Side-chain chemistry at the interface of a minibinder and a DUF424 family protein

The site posed a problem of mixed chemistry: its strands and adjoining loops and helices placed aromatic and aliphatic side chains among charged and polar ones. A helical binder had to cover the greasy patches while finding partners for the polar groups it buried. The target was a DUF424 family protein from a Candidatus Woesearchaeota archaeon, possibly a single domain of it, and the 92-residue minibinder met it with its second and third helices. All structures and outcomes here were computed, not measured, and real binding may differ.

Target sequence: MIYVKLHQSEHSEILAVCDEELIGKTFTEEDKEIKVSKEFFQGELLSEEDTIKILKDCTNANIIGKKAINCALDAAIISKENIFSCGGIVHAQYYSLK

Starting binder sequence: SNLEELKELLEKIEKHVEEYGDKLDDEMFQLHMKALAAAVMIAQKKGDRKLLERTFIYMNQVMRAFVEKEPKVIKKLIKEVIAFFKKVIKNN

Predicted complex (target, then binder):
């Protein structure tokens, strides 16, 4: 299962997507840090199939974890060369310029 | 060019800080994300994976800061990200 949270403001949309088990954890490597904060990531708990559907329509996504990354690959919004690791966890960003 | 766009966006960011302080409102968030996206394009065109990785970390942090609205975190982050943009411009 995957946590998916949509953050909306007047002019911005942010989709936060992470593997369920990563919630509340912090990953560090050198001077790099990724926090999987509950406020930002702990939204609805969705299947991988439903997560893929949401990712296909998003314009701005923060994606953390092996399952979440595989969903984003299946949604075709990221590619393998744009995936990084920090403290043993994979992550990527998707930002559509239009 | 992406470098010229980054320079223009940084000027707008610094002007916004001068006028309104270290706030991460909708306009400032949009400016930061557009500037980070320009840095992504610079990194991709050069094949600079270290630059791309650092840019992705900052995108994560800016998005979280925008949602969480913690003033001390925002102030520190805006200072770091502005310095990052200046370094990208200097090195490219």
């Amino acid at each position: 299962m995957i946590y998916v949270k949509l953050h909306q403001s007047e002019h911005s949309e942010i989709l936060a997507v992470c593997d369920e088990e990563l919630i509340g954890k912090t990953f560090t490597e050198e001077d790099k840090e990724i926090k999987v904060s509950k406020e930002f990531f702990q939204g609805e708990l969705l299947s991988e199939e439903d997560t893929i559907k949401i990712l296909k329509d998003c314009t701005n996504a923060n994606i953390i974890g092996k399952k979440a990354i595989n969903c984003a690959l299946d949604a075709a919004i990221i590619s393998k060369e744009n995936i990084f690791s920090c403290g043993g966890i994979v992550h990527a960003q998707y930002y559509s310029l239009k | 060019s992406n470098l010229e766009e980054l320079k223009e966006l940084l000027e707008k960011i610094e002007k916004h800080v001068e006028e309104y302080g270290d706030k991460l409102d909708d306009e400032m968030f949009q400016l930061h994300m557009k500037a980070l996206a320009a840095a992504v394009m610079i990194a991709q065109k050069k094949g600079d994976r270290k630059l791309l990785e650092r840019t992705f970390i900052y995108m994560n942090q800016v998005m979280r800061a925008f949602v969480e609205k913690e003033p001390k975190v925002i102030k520190k982050l805006i200072k770091e990200v502005i310095a990052f943009f200046k370094k990208v411009i200097k090195n490219n």

Each variant was built on the best design so far and compared with it, and every mutation was in the binder.

1. With methionine in place of Lys34 and serine in place of Phe56, the first variant was level with the starting design by the score and was not adopted. Position 34 only grazed target Tyr95 in either form. Phe56 had lain against target Asn82, Phe84, Ala92 and Gln93, whereas serine reached only Phe84. New packing elsewhere along the third helix may have offset that loss.

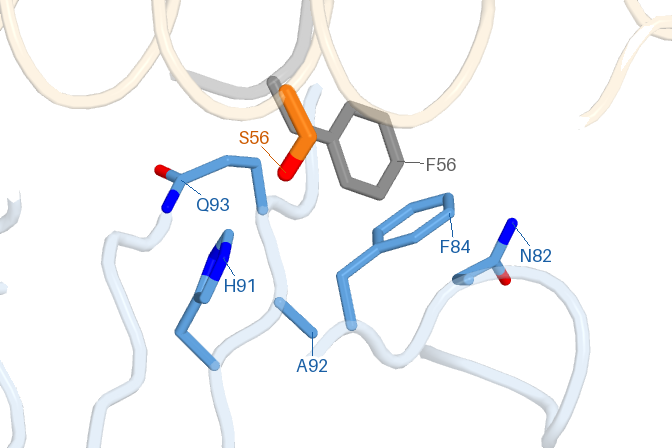
Serine in place of Phe56 near target Asn82, Phe84, Ala92 and Gln93, with the old side chain gray, the new one orange and target residues blue. Dashes in these pictures mark polar contacts in a single prediction; the description keeps to bonds found in a majority of the models.

2. Alanine in place of Leu52, phenylalanine in place of Glu53 and arginine in place of Glu68 made predicted binding much weaker. Alanine still touched target Phe84, and Phe53 added packing on target Cys86 and His91 but gave up the salt bridge to target Lys32. Arg68 lost a hydrogen bond to target Ser37 and scarcely met the nearby Glu39. The lost polar pairings may have outweighed the added packing.

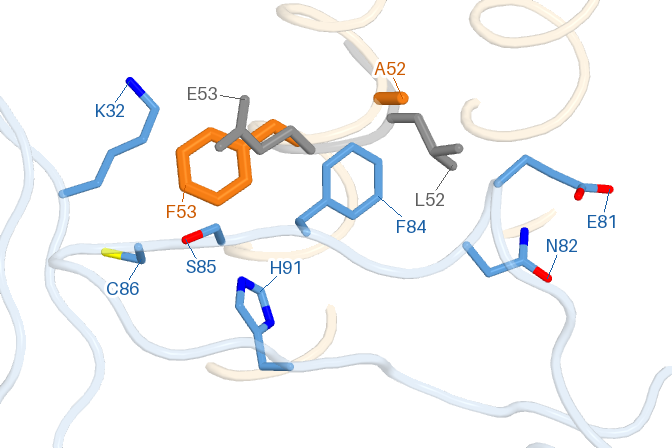
Phenylalanine in place of Glu53 and alanine in place of Leu52, with target Lys32, Phe84, Cys86 and His91.

3. A variant with isoleucine in place of Ala37, leucine in place of Arg49 and tyrosine in place of Phe56 was inferior by the score. Ile37 kept target Tyr95 but lost Leu97, while tyrosine made the same contacts as phenylalanine. Leucine could not reproduce the hydrogen bond from Arg49 to the backbone of target Glu81 and hardly reached Phe84, a plausible source of the decline.

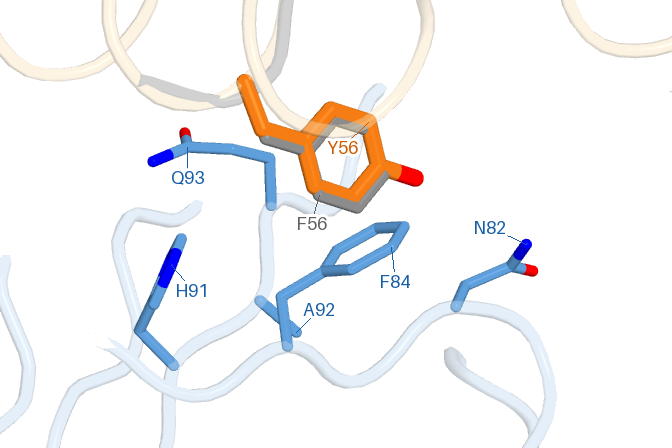
Tyrosine in place of Phe56, beside target Asn82, Phe84, Ala92 and Gln93.

4. Glutamine in place of both Asn60 and Arg64 was favored by the calculation, and this became the best design so far. Arg64, on the third helix, had held its positive charge close to target Lys35. Neutral Gln64 hydrogen-bonded to that lysine's backbone and still rested on target Phe40. Gln60 lost a hydrogen bond to target Asn62, so relief of repulsion at 64 seemed the likelier benefit, although the two were not tested separately.

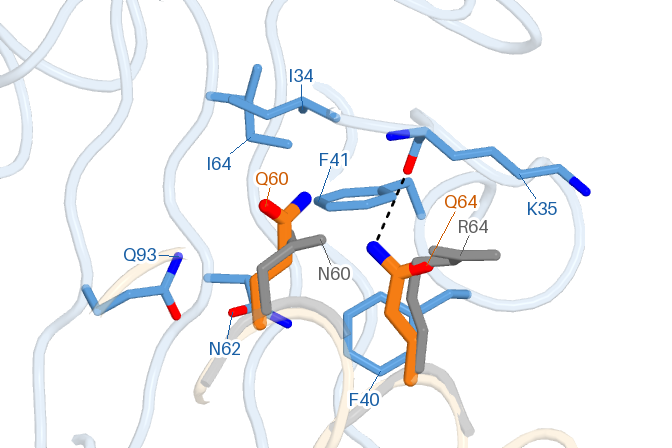
Glutamine in place of Asn60 and Arg64, with target Lys35, Phe40 and Asn62.

5. Predicted binding was weaker with tyrosine in place of both Glu53 and Phe56. Tyr53 gained packing on target His91 and a hydrogen bond to the backbone of target Ser85, while Tyr56 found no new partner. The salt bridge to target Lys32 disappeared and the binder's Arg54 now lay close to that lysine, possibly an unfavorable meeting of like charges.

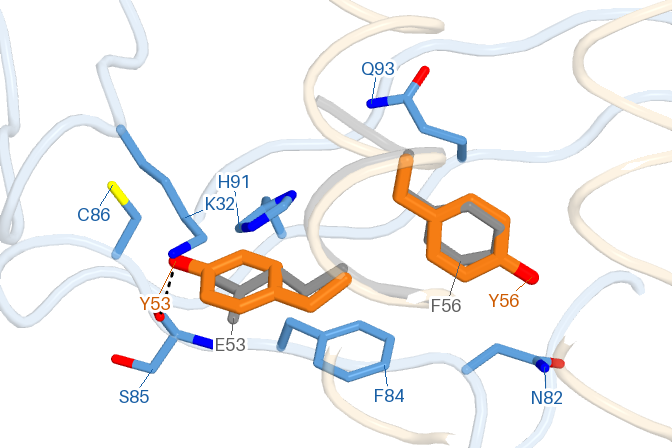
Tyrosine in place of Glu53 and Phe56, among target Lys32, Phe84, Ser85, His91 and Gln93.

6. The calculation disfavored lysine in place of Arg49 combined with phenylalanine in place of Met63. Phe63 kept the packing on target Ile14, Asn60 and Asn62 and added Gln93. Lysine preserved the charge at 49 but lost the hydrogen bonds to the backbone of target Glu81 and Ile83, suggesting that arginine's longer reach and branched set of donors mattered.

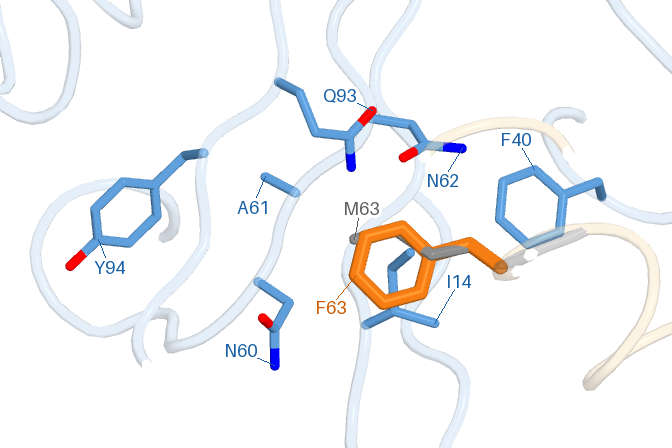
Phenylalanine in place of Met63, near target Ile14, Asn60, Asn62 and Gln93.

7. Glutamine in place of Arg49, methionine in place of Ile57 and aspartate in place of Glu68 were together inferior by the score. Gln49 only brushed target Glu81 and Phe84, and Met57 lost the packing on target Lys32 and His91. Aspartate, one carbon shorter than glutamate, no longer reached target Ser37. Any of these losses could have contributed.

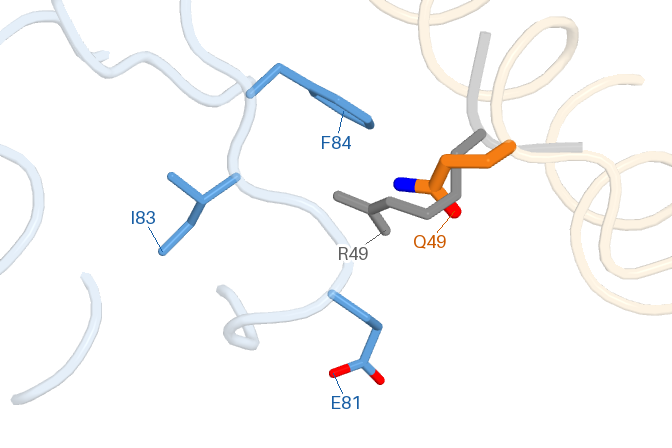
Glutamine in place of Arg49, with target Glu81, Ile83 and Phe84.

8. Histidine in place of Arg54, arginine in place of Met59 and leucine in place of Val67 weakened predicted binding. His54 reduced a salt bridge with target Asp31 to a hydrogen bond. Arg59 added hydrogen bonds to target Asn60 and Gln93, though perhaps at the price of burying a charge. Leu67 sat on target His7 and Phe40 as valine had, while the binder's Phe29 lost its packing on target Ser12 and Ile14.

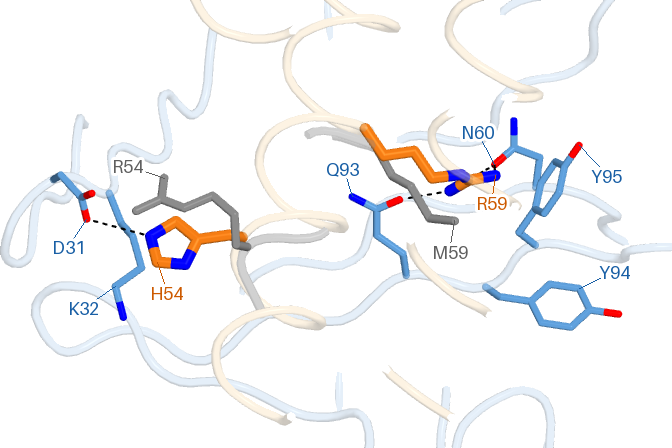
Arginine in place of Met59 and histidine in place of Arg54, with target Asp31, Lys32, Asn60 and Gln93.

9. Proline in place of Gln44, isoleucine in place of Gln61 and tyrosine in place of Glu68 were strongly disfavored by the calculation. Both glutamines had been marginal contacts, and neither replacement engaged the target steadily. Tyr68 lost the bond to target Ser37. Proline may also have disturbed the second helix, whose Ala37 and Val40 lost packing on target Leu97 and Tyr95, respectively.

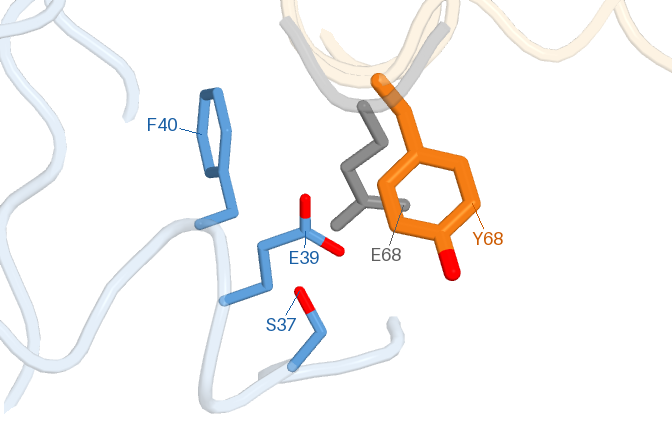
Tyrosine in place of Glu68, beside target Ser37, Glu39 and Phe40.

10. With tryptophan in place of Phe56 and glycine in place of Glu68, the design was inferior by the score. The larger ring retained target Phe84 and Gln93 but lost Asn82. Glycine, which tends to destabilize helices, offered no side chain to bond with target Ser37.

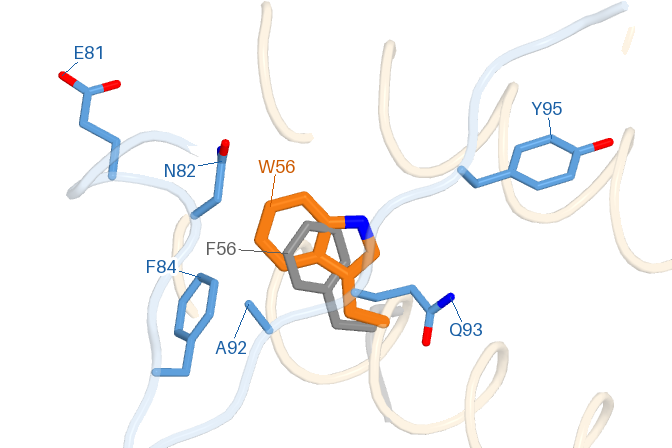
Tryptophan in place of Phe56, near target Asn82, Phe84 and Gln93.

11. Glutamine in place of Glu53 and asparagine in place of Gln60 made predicted binding stronger, and both were carried forward. Gln53 surrendered the salt bridge but stayed against target Lys32 and Phe84, and its amide, both donor and acceptor, hydrogen-bonded to target His91 and the Ser85 backbone. The restored Asn60 recovered its bond to target Asn62. The salt bridge at 53 thus appeared replaceable, though either mutation could have supplied the gain.

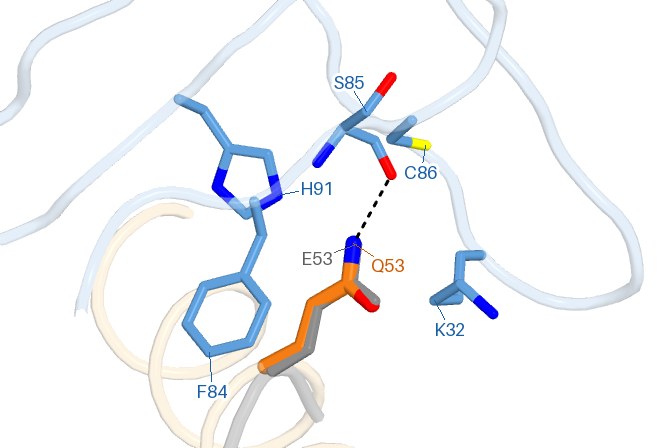
Glutamine in place of Glu53, with target Lys32, Phe84, Ser85 and His91.

12. Alanine in place of Arg54 with methionine in place of Glu68 was far inferior by the score. Alanine abandoned the salt bridge to target Asp31, and methionine touched target Glu39 without bonding to Ser37. Each original residue had also sat near a like charge, but its polar bond was apparently worth that cost for at least one of them.

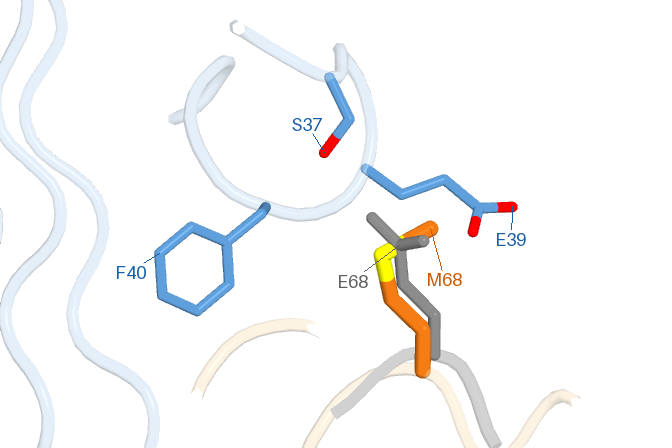
Methionine in place of Glu68, near target Ser37, Glu39 and Phe40.

13. Predicted binding was much weaker with arginine in place of Met33 and asparagine in place of Arg54. On the second helix, methionine had lain against the ring of target Tyr95, whereas arginine made only glancing contacts elsewhere. Asn54 did not reach target Asp31, and the neighboring Gln53 lost its bond to target His91. Both nonpolar and polar anchoring seemed to have suffered.

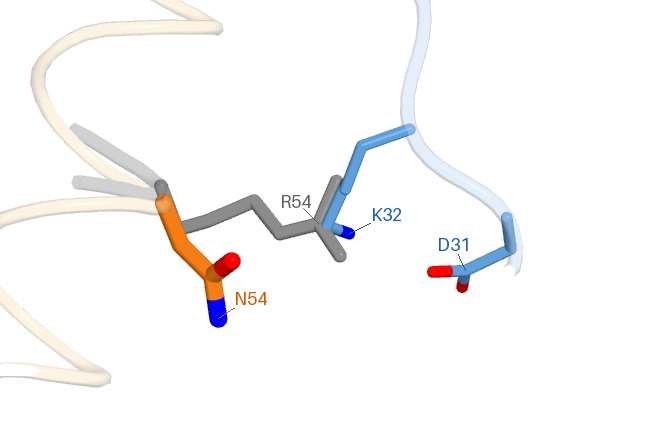
Asparagine in place of Arg54, with target Asp31 and Lys32.

14. A variant with glutamate in place of Gln53 and glycine in place of Phe56 was disfavored by the calculation. Glutamate regained the salt bridge to target Lys32 at the expense of the bonds to Ser85 and His91. Glycine left almost none of the ring's packing. Since serine had been tolerated at 56, glycine's flexibility or the change at 53 may have counted for more than the missing ring.

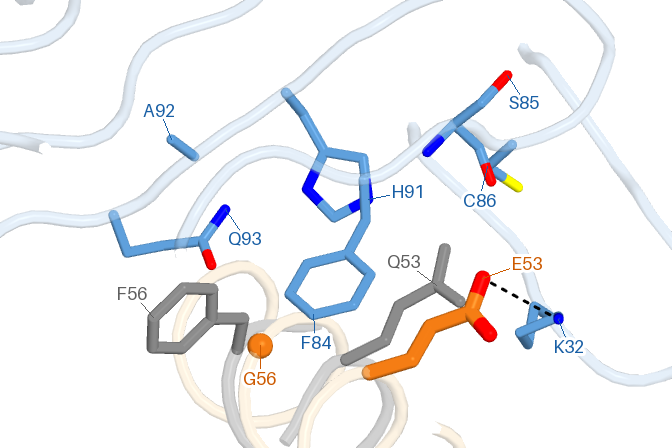
Glutamate in place of Gln53 and glycine in place of Phe56, with target Lys32, Phe84, Ser85, His91 and Gln93.

15. Isoleucine in place of Gln53 and histidine in place of Phe66 left the design far inferior by the score. His66 gained a hydrogen bond to target Ser12 where phenylalanine had touched only lightly. Ile53 still packed on target Lys32 and Phe84 but could offer no polar bond, a plausible penalty in this partly polar patch.

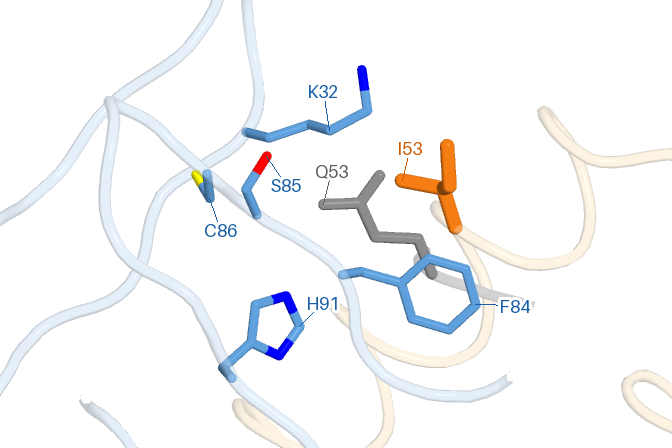
Isoleucine in place of Gln53, among target Lys32, Phe84, Ser85 and His91.

16. The calculation strongly disfavored tryptophan in place of Phe29 together with valine in place of Gln53. The binder adopted a different pose, with Trp29 reaching target His7 and Phe40 as well as Ile14. Val53 lost all the former partners of glutamine and lay against target Glu29. The contacts did not reveal which mutation caused the shift.

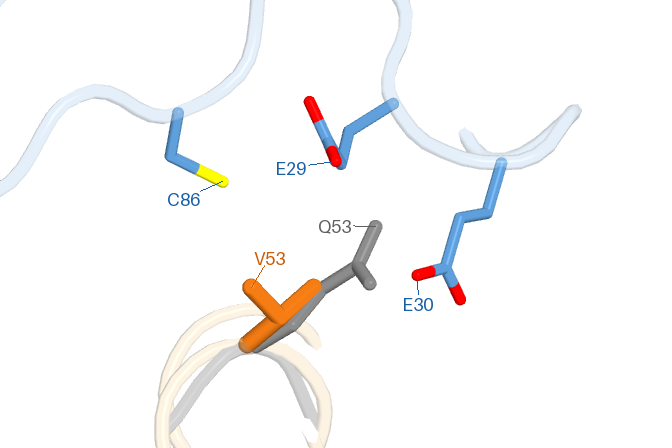
Valine in place of Gln53, with the old binder laid onto the new pose and target Glu29, Glu30 and Cys86 drawn.

17. Tyrosine in place of both Phe29 and Phe66 left predicted binding essentially unchanged, and the variant was set aside. Both rings packed on target Ile14, Tyr66 more closely than its predecessor, but neither hydroxyl found a hydrogen bond across the interface.

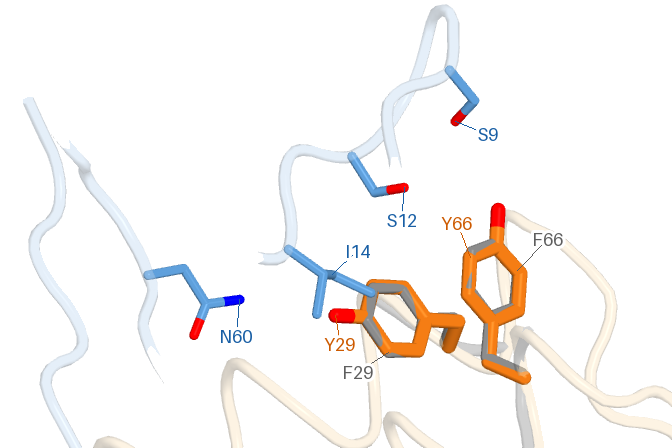
Tyrosine in place of Phe29 and Phe66, near target Ser9, Ser12 and Ile14.

18. Lysine in place of Gln44, phenylalanine in place of Ile57 and leucine in place of Met59 were superior by the score and were retained. Lys44 turned a faint contact with target Asn82 into a hydrogen bond. Phe57 lay on target Lys32 and Ile34, though no longer on His91, and Leu59 kept target Gln93 and Tyr95. The binder's Asn60 engaged target Asn62 and Ile34 more fully, while Gln53 lost its bond to target His91. The new bonds and less flexible nonpolar side chains may have helped, but no single mutation could be credited.

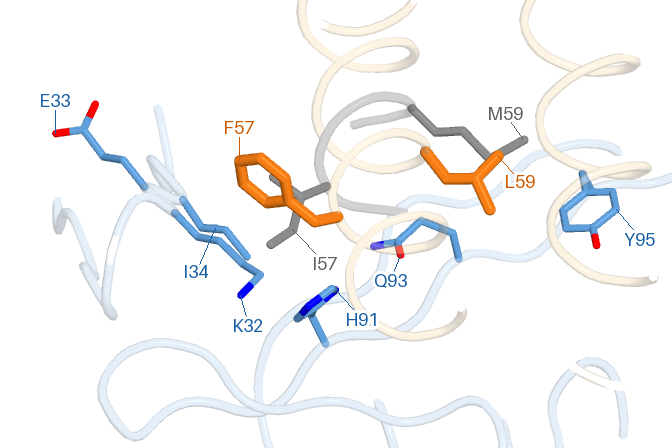
Phenylalanine in place of Ile57 and leucine in place of Met59, with target Lys32, Ile34, Gln93 and Tyr95.

Variant 18 was the best design overall, far superior to the start by the score and with a confidently predicted interface. It differed from the start at Lys44, Gln53, Phe57, Leu59 and Gln64.

Final binder sequence: SNLEELKELLEKIEKHVEEYGDKLDDEMFQLHMKALAAAVMIAKKKGDRKLLQRTFFYLNQVMQAFVEKEPKVIKKLIKEVIAFFKKVIKNN

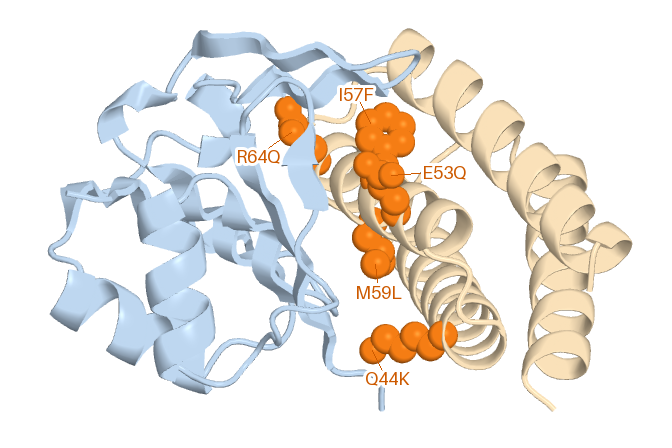
The whole final complex, with the target pale blue, the binder pale orange and the side chains that differ from the start as orange spheres.

Because mutations always came in groups, preferences at single positions remained inferences. The predictions favored a third helix that laid nonpolar side chains along the target: Leu52 and Phe56 on target Phe84, Phe57 on Lys32 and Ile34, Leu59 on Gln93 and Tyr95, Met63 and Phe66 on Ile14, and Val67 on His7 and Phe40. From the second helix, Phe29 covered target Ile14, while Met33 and Ala37 covered target Tyr95.

Around this packing, the predictions favored polar side chains of the right reach: arginine at 49 for the backbone of target Glu81, arginine at 54 for target Asp31, and glutamate at 68 for target Ser37. Every variant that replaced one of these three was disfavored. Neutral amides were preferred at 53, 60 and 64, facing target Ser85, Asn62 and Lys35, and lysine at 44 reached target Asn82. The features to avoid, by the same predictions, were a positive charge beside target Lys35, nonpolar or aromatic residues at 53, rings larger than phenylalanine at 56, arginine at 33 or 59, and proline or glycine within the contacting helices.